The target was a monooxygenase from Lentilactobacillus, and the sequence used may be a single domain of the protein. The binding site spanned a helical patch of acidic and hydrophobic side chains, several strand residues and a proline-containing loop.

Target sequence: MNEQIVITFGNEKILTELKAAHPDRDLMMYQALSQPGEFMLLDHSGKDSVFKAPVFYDILSHSGEDKWDGFISFSTLDLNFDQQKVFDARINKLRTNGLPDGMHSIYSLNYHKDISQRIILGTWDDYADFELWKNSSDEFIPKEYRDSPNFYSHEAYYTPAKTKKTQ

Starting minibinder: SESAENEAFQALLQQNRAEIRPFFEEKLGELAAQGKKLSLREEKAAYARIKEEMLAAFGYEKKVKDNDVNAQIGAVFAVNLMSEIEREQ

Computed backbone of the complex, before any changes:
Amino acid sequence: MNEQIVITFGNEKILTELKAAHPDRDLMMYQALSQPGEFMLLDHSGKDSVFKAPVFYDILSHSGEDKWDGFISFSTLDLNFDQQKVFDARINKLRTNGLPDGMHSIYSLNYHKDISQRIILGTWDDYADFELWKNSSDEFIPKEYRDSPNFYSHEAYYTPAKTKKTQ
Amino acid sequence: SESAENEAFQALLQQNRAEIRPFFEEKLGELAAQGKKLSLREEKAAYARIKEEMLAAFGYEKKVKDNDVNAQIGAVFAVNLMSEIEREQ
Repeated sequence: MNEQIVITFGNEKILTELKAAHPDRDLMMYQALSQPGEFMLLDHSGKDSVFKAPVFYDILSHSGEDKWDGFISFSTLDLNFDQQKVFDARINKLRTNGLPDGMHSIYSLNYHKDISQRIILGTWDDYADFELWKNSSDEFIPKEYRDSPNFYSHEAYYTPAKTKKTQ
Repeated sequence: SESAENEAFQALLQQNRAEIRPFFEEKLGELAAQGKKLSLREEKAAYARIKEEMLAAFGYEKKVKDNDVNAQIGAVFAVNLMSEIEREQ
């Protein structure tokens, strides 16, 4: 059912054309803030993918009310099984205690082809809400994980691509 | 193209990072000298104000005016650099 989030990457021209070819899908287009020539299309419909090169993420948990027209944080973590258990408990505590100011929703995802990759997708009002919360919180990624020799994390940040004006 | 303008602005900020950093160090130092403990919302507002001062001081205001993605590029750059400075202190 609606068990996955599906994305694809490309340049502005290719993804604009792909989005325009599927107006019934409500595909969301984003520009990477760290590499502004790179773009992402996101499909959260739960329908079969129309992407030529889809990347499938299985939804493990979801809380809040999605805001797809704001900032998207996309944190990728390589976690062994024990780390996954601890991390999942910390995410569940966050979801139970209430989402931080400026966060509208949070997803915990697995990369479909490699379940050791855990992804935390957040929808936010703006980037500063995410960055200041992350820096003030020791509950997101424990310090001992960041100090581990086999720990890997990567964060990507997306803003909505400029949309066409409606008359 | 609009993405080319966005890439150019990001490159401009990175090229001038060494000149921008002392500006943020000074502004953050002035804030810290007030001795007030700030909430996250107050800290966010302070960062936004200092970012606007940086854009004016370095002549970037026109690059972000009417360019929402450039405005976001500037905001991310400023927040990241100011956060880095505060973690080092």

All structures and outcomes here were computed rather than measured, so real binding may differ.

In the starting model, binder helix 1 lay against the target loop around Pro36, helix 2 covered the target's Leu132, and helix 4 reached from the target's Gln31 and Leu33 to its Tyr127. Each mutant was made from, and compared with, the incumbent, meaning the best design up to that point.

## Mutant 1: E7F

Glu7, in binder helix 1, rested against the target's Pro36 and Gly37. The predicted change in binding for E7F was a large decrease. The mutant could not be placed reliably on the target, but a phenyl ring may have been too bulky so close to the loop backbone. The starting design remained the incumbent.

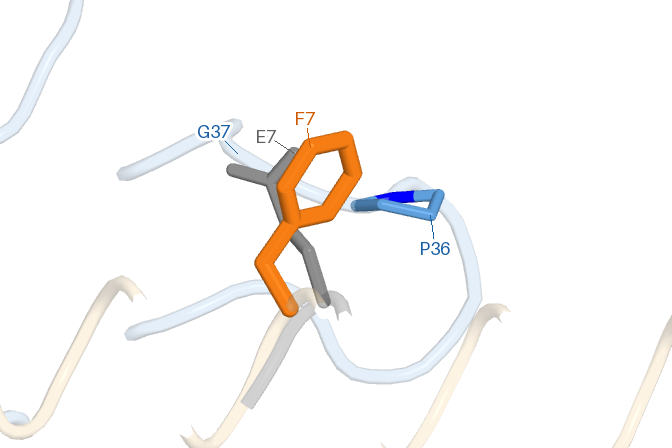
E7F beside the target's Pro36 and Gly37, with the old side chain in gray, the new one in orange and target residues in blue. Each close-up shows one of several predicted models, with close polar atoms joined by dashes; the text follows the consensus of the predictions, so the two can differ.

## Mutant 2: E43P

Glu43, in binder helix 2, leaned on the target's Leu132. The thing to know about E43P is that it weakened the predicted interaction. No dependable model of the complex emerged. Proline lacks the backbone hydrogen that a helix needs for its hydrogen bonds, so it may have distorted helix 2. The mutation was dropped.

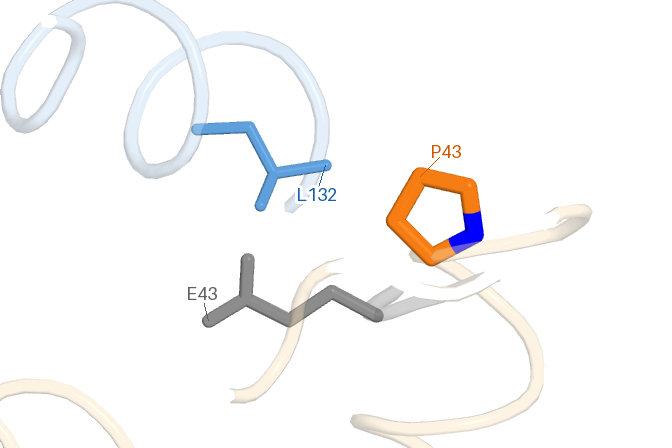
E43P with the target's Leu132.

## Mutant 3: E7A, Q72I and S83H

These mutations replaced the binder's Glu7, next to the target's Pro36 and Gly37, and two residues of helix 4: Gln72, which met the target's Leu33, and Ser83, which grazed its Glu131 and Asn135. Following E7A, Q72I and S83H, the binder was expected to bind far less tightly. Its position on the target became uncertain, and the loss could not be assigned to any one mutation. None was kept.

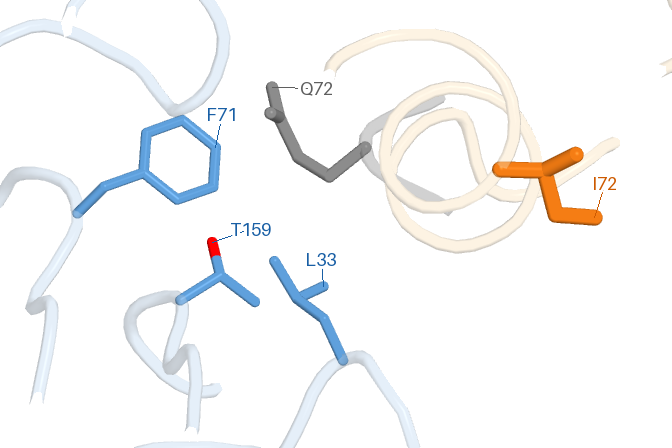
Q72I, overlaid on the incumbent's pose, with the target's Leu33, Phe71 and Thr159.

## Mutant 4: E43L

Leucine replaced the binder's Glu43, which touched the target's Leu132. The computed consequence of E43L was greatly weakened binding. Pairing two leucines looks chemically reasonable, and with no trustworthy structure the contacts offered no explanation. The incumbent kept its glutamate.

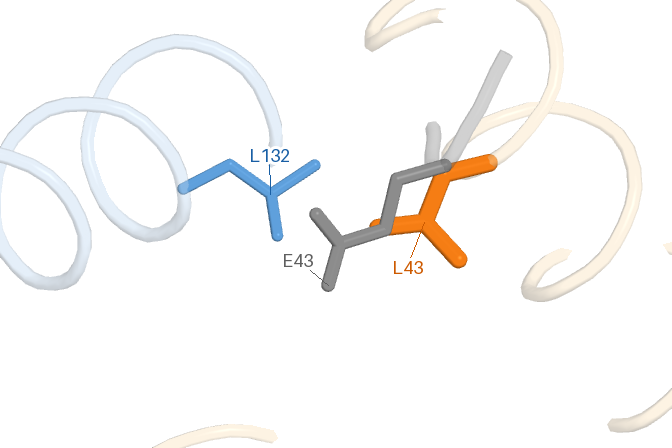
E43L, overlaid on the incumbent's pose, with the target's Leu132.

## Mutant 5: Q72W

The binder's Gln72, lying against the target's Leu33, became tryptophan. For Q72W, the modelled change in binding was a steep decrease. The new contacts could not be established, though the rigid indole plausibly needed more room than a slender, flexible glutamine. Gln72 stayed.

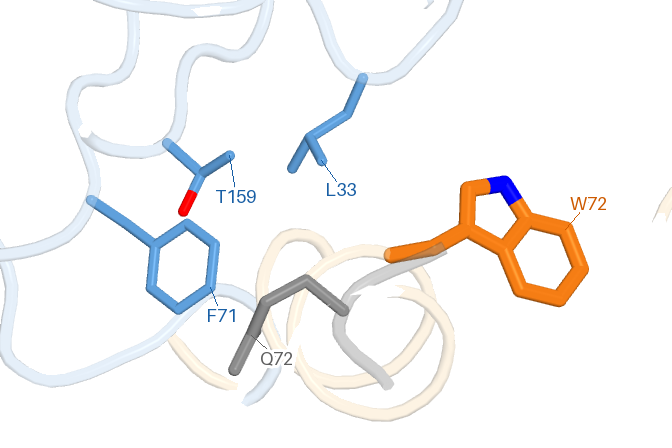
Q72W, superposed on the incumbent's pose, with the target's Leu33, Phe71 and Thr159.

## Mutant 6: E7Q

E7Q removed the charge from the binder's Glu7, beside the target's Pro36 and Gly37, while nearly preserving its shape. The main point about this mutation was that it weakened the predicted interaction. No clear binding geometry came out, and added bulk could not account for the loss. The starting design was still the incumbent.

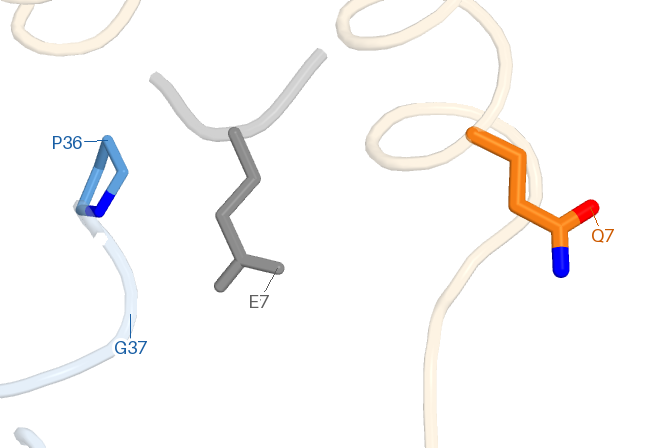
E7Q, superposed on the incumbent's pose, with the target's Pro36 and Gly37.

## Mutant 7: Q10L

Gln10, in binder helix 1, hydrogen-bonded to the backbone of the target's Leu33 and Ser34 and touched its Pro36. Following Q10L, the binder was predicted to bind far more tightly.

Leu10 gave up those hydrogen bonds and settled against the target's Ser34 and Pro36. Elsewhere, binder Gln72 gained a hydrogen bond to target Thr159 and binder Arg87 reached target Asn135, while binder Ser3 lost its hydrogen bond to target Glu12. Covering the proline ring with a nonpolar side chain was probably worth more than hydrogen bonds that water could also supply. This mutant became the incumbent.

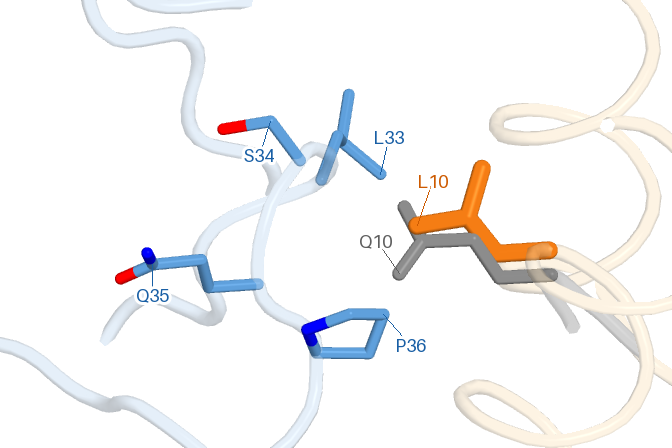
Q10L with the target's Leu33, Ser34, Gln35 and Pro36.

## Mutant 8: K44F

Lys44, in binder helix 2, formed salt bridges with the target's Asp126 and Asp129 and lay along its Ala128, Asp129 and Leu132. The expected consequence of K44F was much weaker binding. The complex was too uncertain to show new contacts, but phenylalanine cannot form salt bridges and probably left the aspartates without a partner. Lys44 was retained.

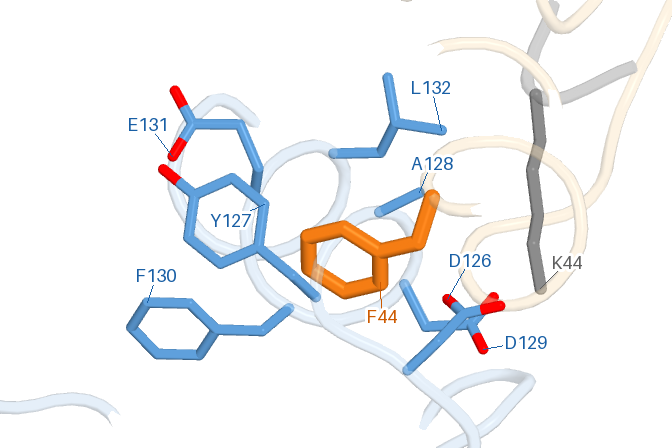
K44F, overlaid on the incumbent's pose, with the target segment from Asp126 to Leu132.

## Mutant 9: A75N

Ala75, in binder helix 4, only brushed the target's Tyr127. The predicted change in binding for A75N was a large decrease. The mutant had no well-defined placement, and so faint an original contact explained little. A larger, polar residue that is less suited to helices may have disturbed the binder itself. The incumbent was unchanged.

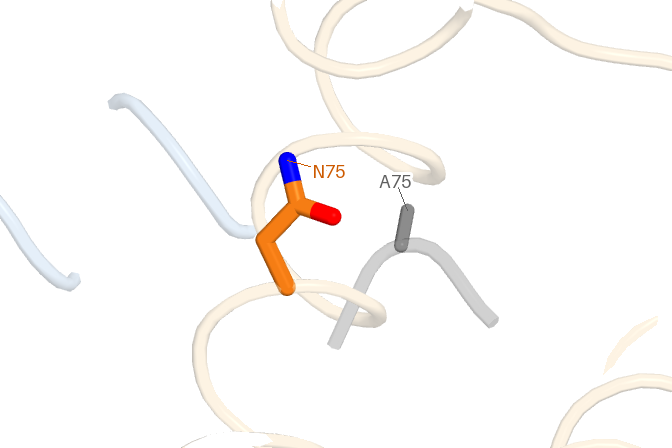
A75N, overlaid on the incumbent's pose, with no target residue near enough to be drawn.

## Mutant 10: S3I

Ser3, near the start of binder helix 1, touched the target's Phe39 in the incumbent. The thing to note about S3I is that it sharply weakened the modelled interaction. No reliable arrangement of the chains was found, which left the loss unexplained, since isoleucine would ordinarily suit an aromatic neighbour. The Q10L design remained the incumbent.

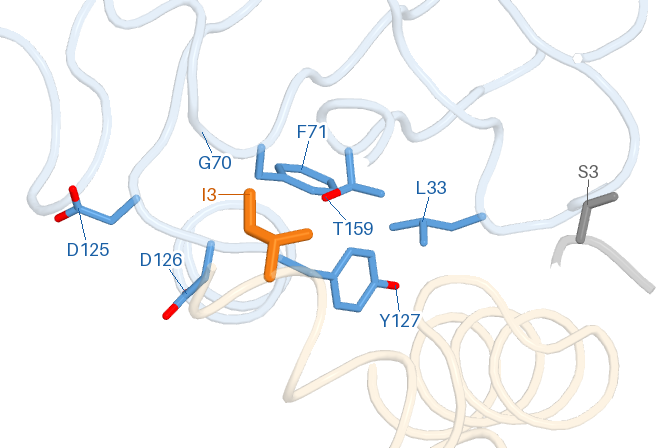
S3I, superposed on the incumbent's pose, with target residues including Leu33, Phe71, Tyr127 and Thr159.

## Mutant 11: V79I

Val79, in binder helix 4, sat against the target's Tyr127, Ala128 and Glu131. Following V79I, the binder was predicted to bind about as tightly as the incumbent. Ile79 met the same target residues, while binder Arg87 lost its contact with target Asn135. The site apparently had room for an extra carbon but gained nothing overall from it, and Val79 stayed.

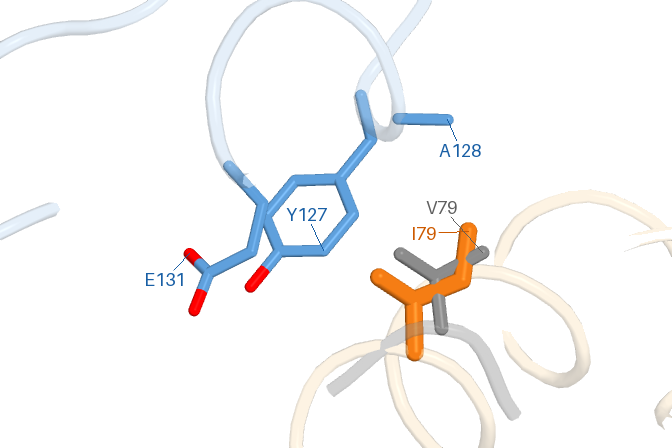
V79I with the target's Tyr127, Ala128 and Glu131.

## Mutant 12: S3I, E7Q and N80S

In the incumbent, Ser3 touched the target's Phe39, Glu7 touched its Pro36 and Gly37, and Asn80, in helix 4, lay against its Tyr127 and hydrogen-bonded to it. The predicted consequence of S3I, E7Q and N80S together was strengthened binding.

Ile3 contacted the target's Glu12 as well as Phe39, Gln7 kept only Pro36, and Ser80 stayed against Tyr127 without the hydrogen bond. Binder Val76 picked up target Tyr157, while binder Ile73 eased away from target Pro36.

S3I alone had fared far worse on this same incumbent, and E7Q alone had fared worse on the starting design. The combination may have let the binder sit a little differently, but N80S was never tested alone, so no single mutation could be credited. All three passed into the new incumbent.

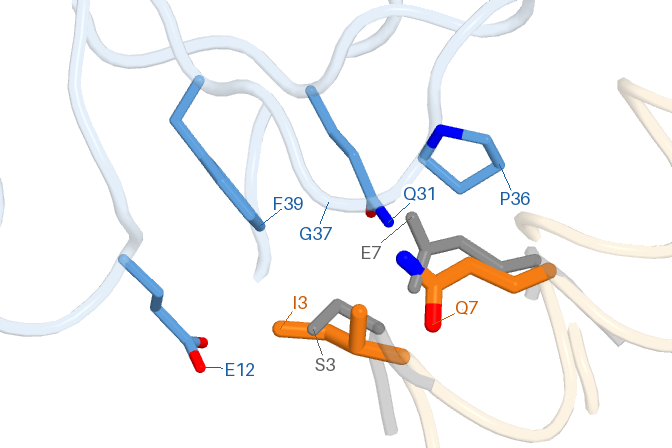
S3I and E7Q with the target's Glu12, Gln31, Pro36, Gly37 and Phe39.

## Mutant 13: E2W, D68Y and S83Y

The binder's Glu2 formed a salt bridge with the target's Lys162, which binder Asp68 just skimmed. Binder Ser83 by now hydrogen-bonded to the target's Glu131 and Asn135. The computed change in binding for E2W, D68Y and S83Y was a large decrease. No credible pose was obtained. Lost negative charge near Lys162, lost serine hydrogen bonds or crowding by the aromatic rings could each have contributed. All three mutations were discarded.

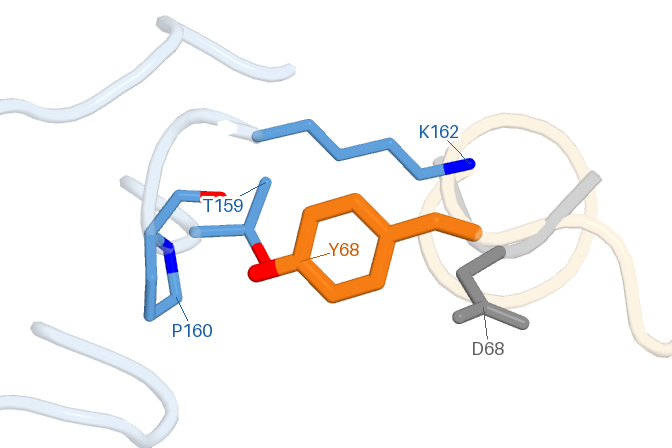
D68Y, overlaid on the incumbent's pose, with the target's Thr159, Pro160 and Lys162.

## Mutant 14: A75N

A75N was made again, this time on the incumbent carrying S3I, E7Q, Q10L and N80S, where Ala75 still made only glancing contact with the target's Tyr127. The point to take from it is that it greatly weakened the predicted interaction. The binder's placement was again unresolved. The same result in two backgrounds suggested that asparagine suited this position poorly, and Ala75 stayed.

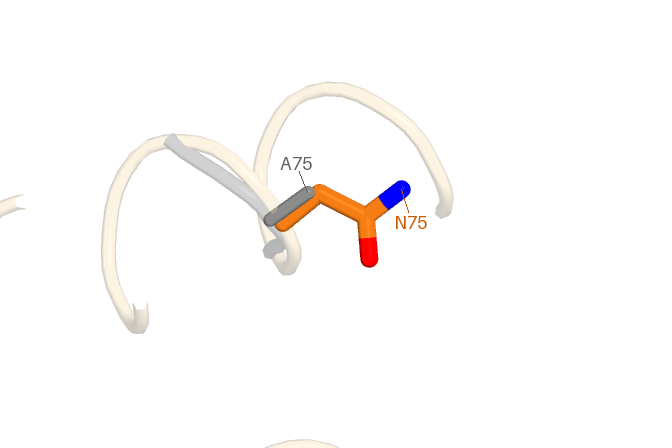
A75N, superposed on the incumbent's pose, with no target residue within drawing range.

## Mutant 15: E2K, E43D and I73N

Binder Glu2 paired with the target's Lys162, Glu43 rested on its Leu132, and Ile73, in helix 4, lightly touched its Leu33 and Pro36. Following E2K, E43D and I73N, the binder was expected to bind far less tightly.

Lys2 put a positive charge near the target's Lys162, and the shorter Asp43 made no consistent contact. Asn73 met the target's Leu33 and hydrogen-bonded to its backbone. Along helix 1, Ile3 left the target's Glu12 and Phe39 for Gly37, Asn6 lost its hydrogen bond to target Gln31, and Gln7 gained one to the backbone of target Pro36. Binder Leu40 also reached target Leu132. Charge repulsion and the lost contacts probably outweighed the gains, although the mutations were not separated. None was carried forward.

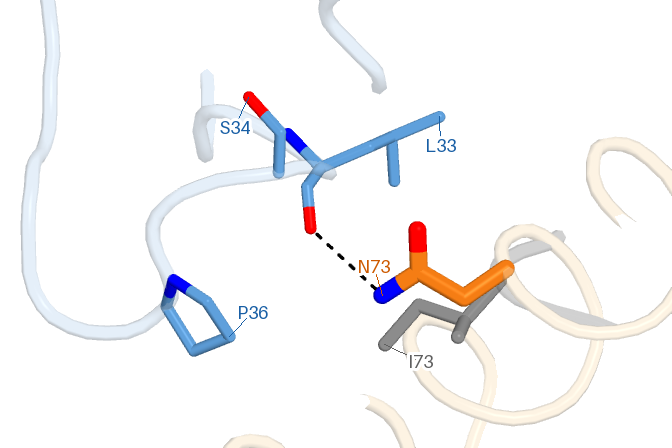
I73N with the target's Leu33, Ser34 and Pro36.

## Mutant 16: E43K

E43K reversed the charge of the binder's Glu43, which lay against the target's Leu132. Its predicted consequence was strengthened binding. Lys43 kept the Leu132 contact and formed no salt bridge of its own, so its direct contacts did not explain the gain. Lysine may have offered the same kind of long, flexible stem as glutamate, which proline, leucine and aspartate lack, with a charge better matched to this acidic part of the target. The mutation was kept.

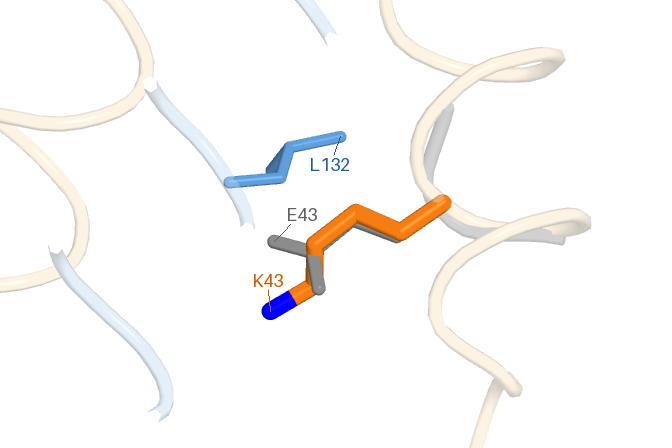
E43K with the target's Leu132.

## Final design

The best design overall was mutant 16, which carried S3I, E7Q, Q10L, E43K and N80S. It was predicted to bind far better than the starting design, and its interface was modelled with confidence.

Final sequence: SEIAENQAFLALLQQNRAEIRPFFEEKLGELAAQGKKLSLREKKAAYARIKEEMLAAFGYEKKVKDNDVNAQIGAVFAVSLMSEIEREQ

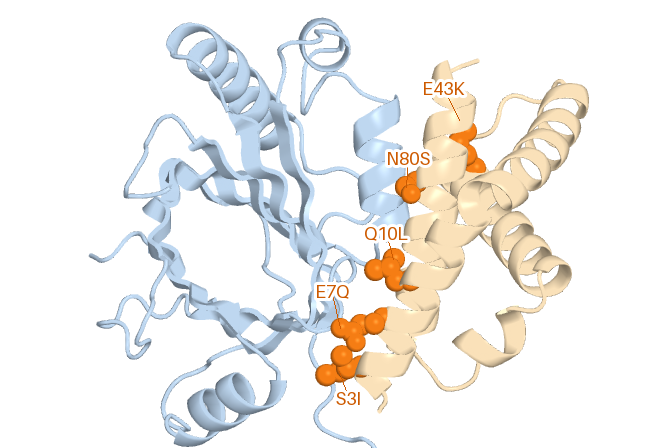
The whole final complex, with the target in pale blue, the binder in pale orange and the side chains that differ from the start as orange spheres.

## What the target wants from a binder

At the target's Pro36 loop, the predictions favored leucine over glutamine at binder position 10, the only large gain from a single mutation. Ile3 and Gln7 were favored only as a set with Ser80, and each was unfavorable alone. Nearby, binder Asn6 supplied a hydrogen bond to target Gln31.

At the acidic helical patch, they favored long, positively charged side chains on helix 2. In the final model, Lys44 bridged the target's Asp126 and Asp129, Lys43 lay on its Leu132 alongside binder Tyr47, and Arg41, which was never varied, paired with target Asp101.

Along helix 4, the favored design covered the target's Tyr127 with compact residues, Val76, Val79 and Ser80, and isoleucine was tolerated at 79. Polar residues flanked them, with Gln72 bonding to target Thr159, and Ser83 and Arg87 engaging target Glu131 and Asn135.

The predictions argued against phenylalanine at binder positions 7 and 44, tryptophan at 72, proline or leucine at 43, and asparagine at 75. On the weaker evidence of combined mutations, they also disfavored aromatic residues at 2, 68 and 83, a shortened side chain at 43, and a positive charge facing the target's Lys162.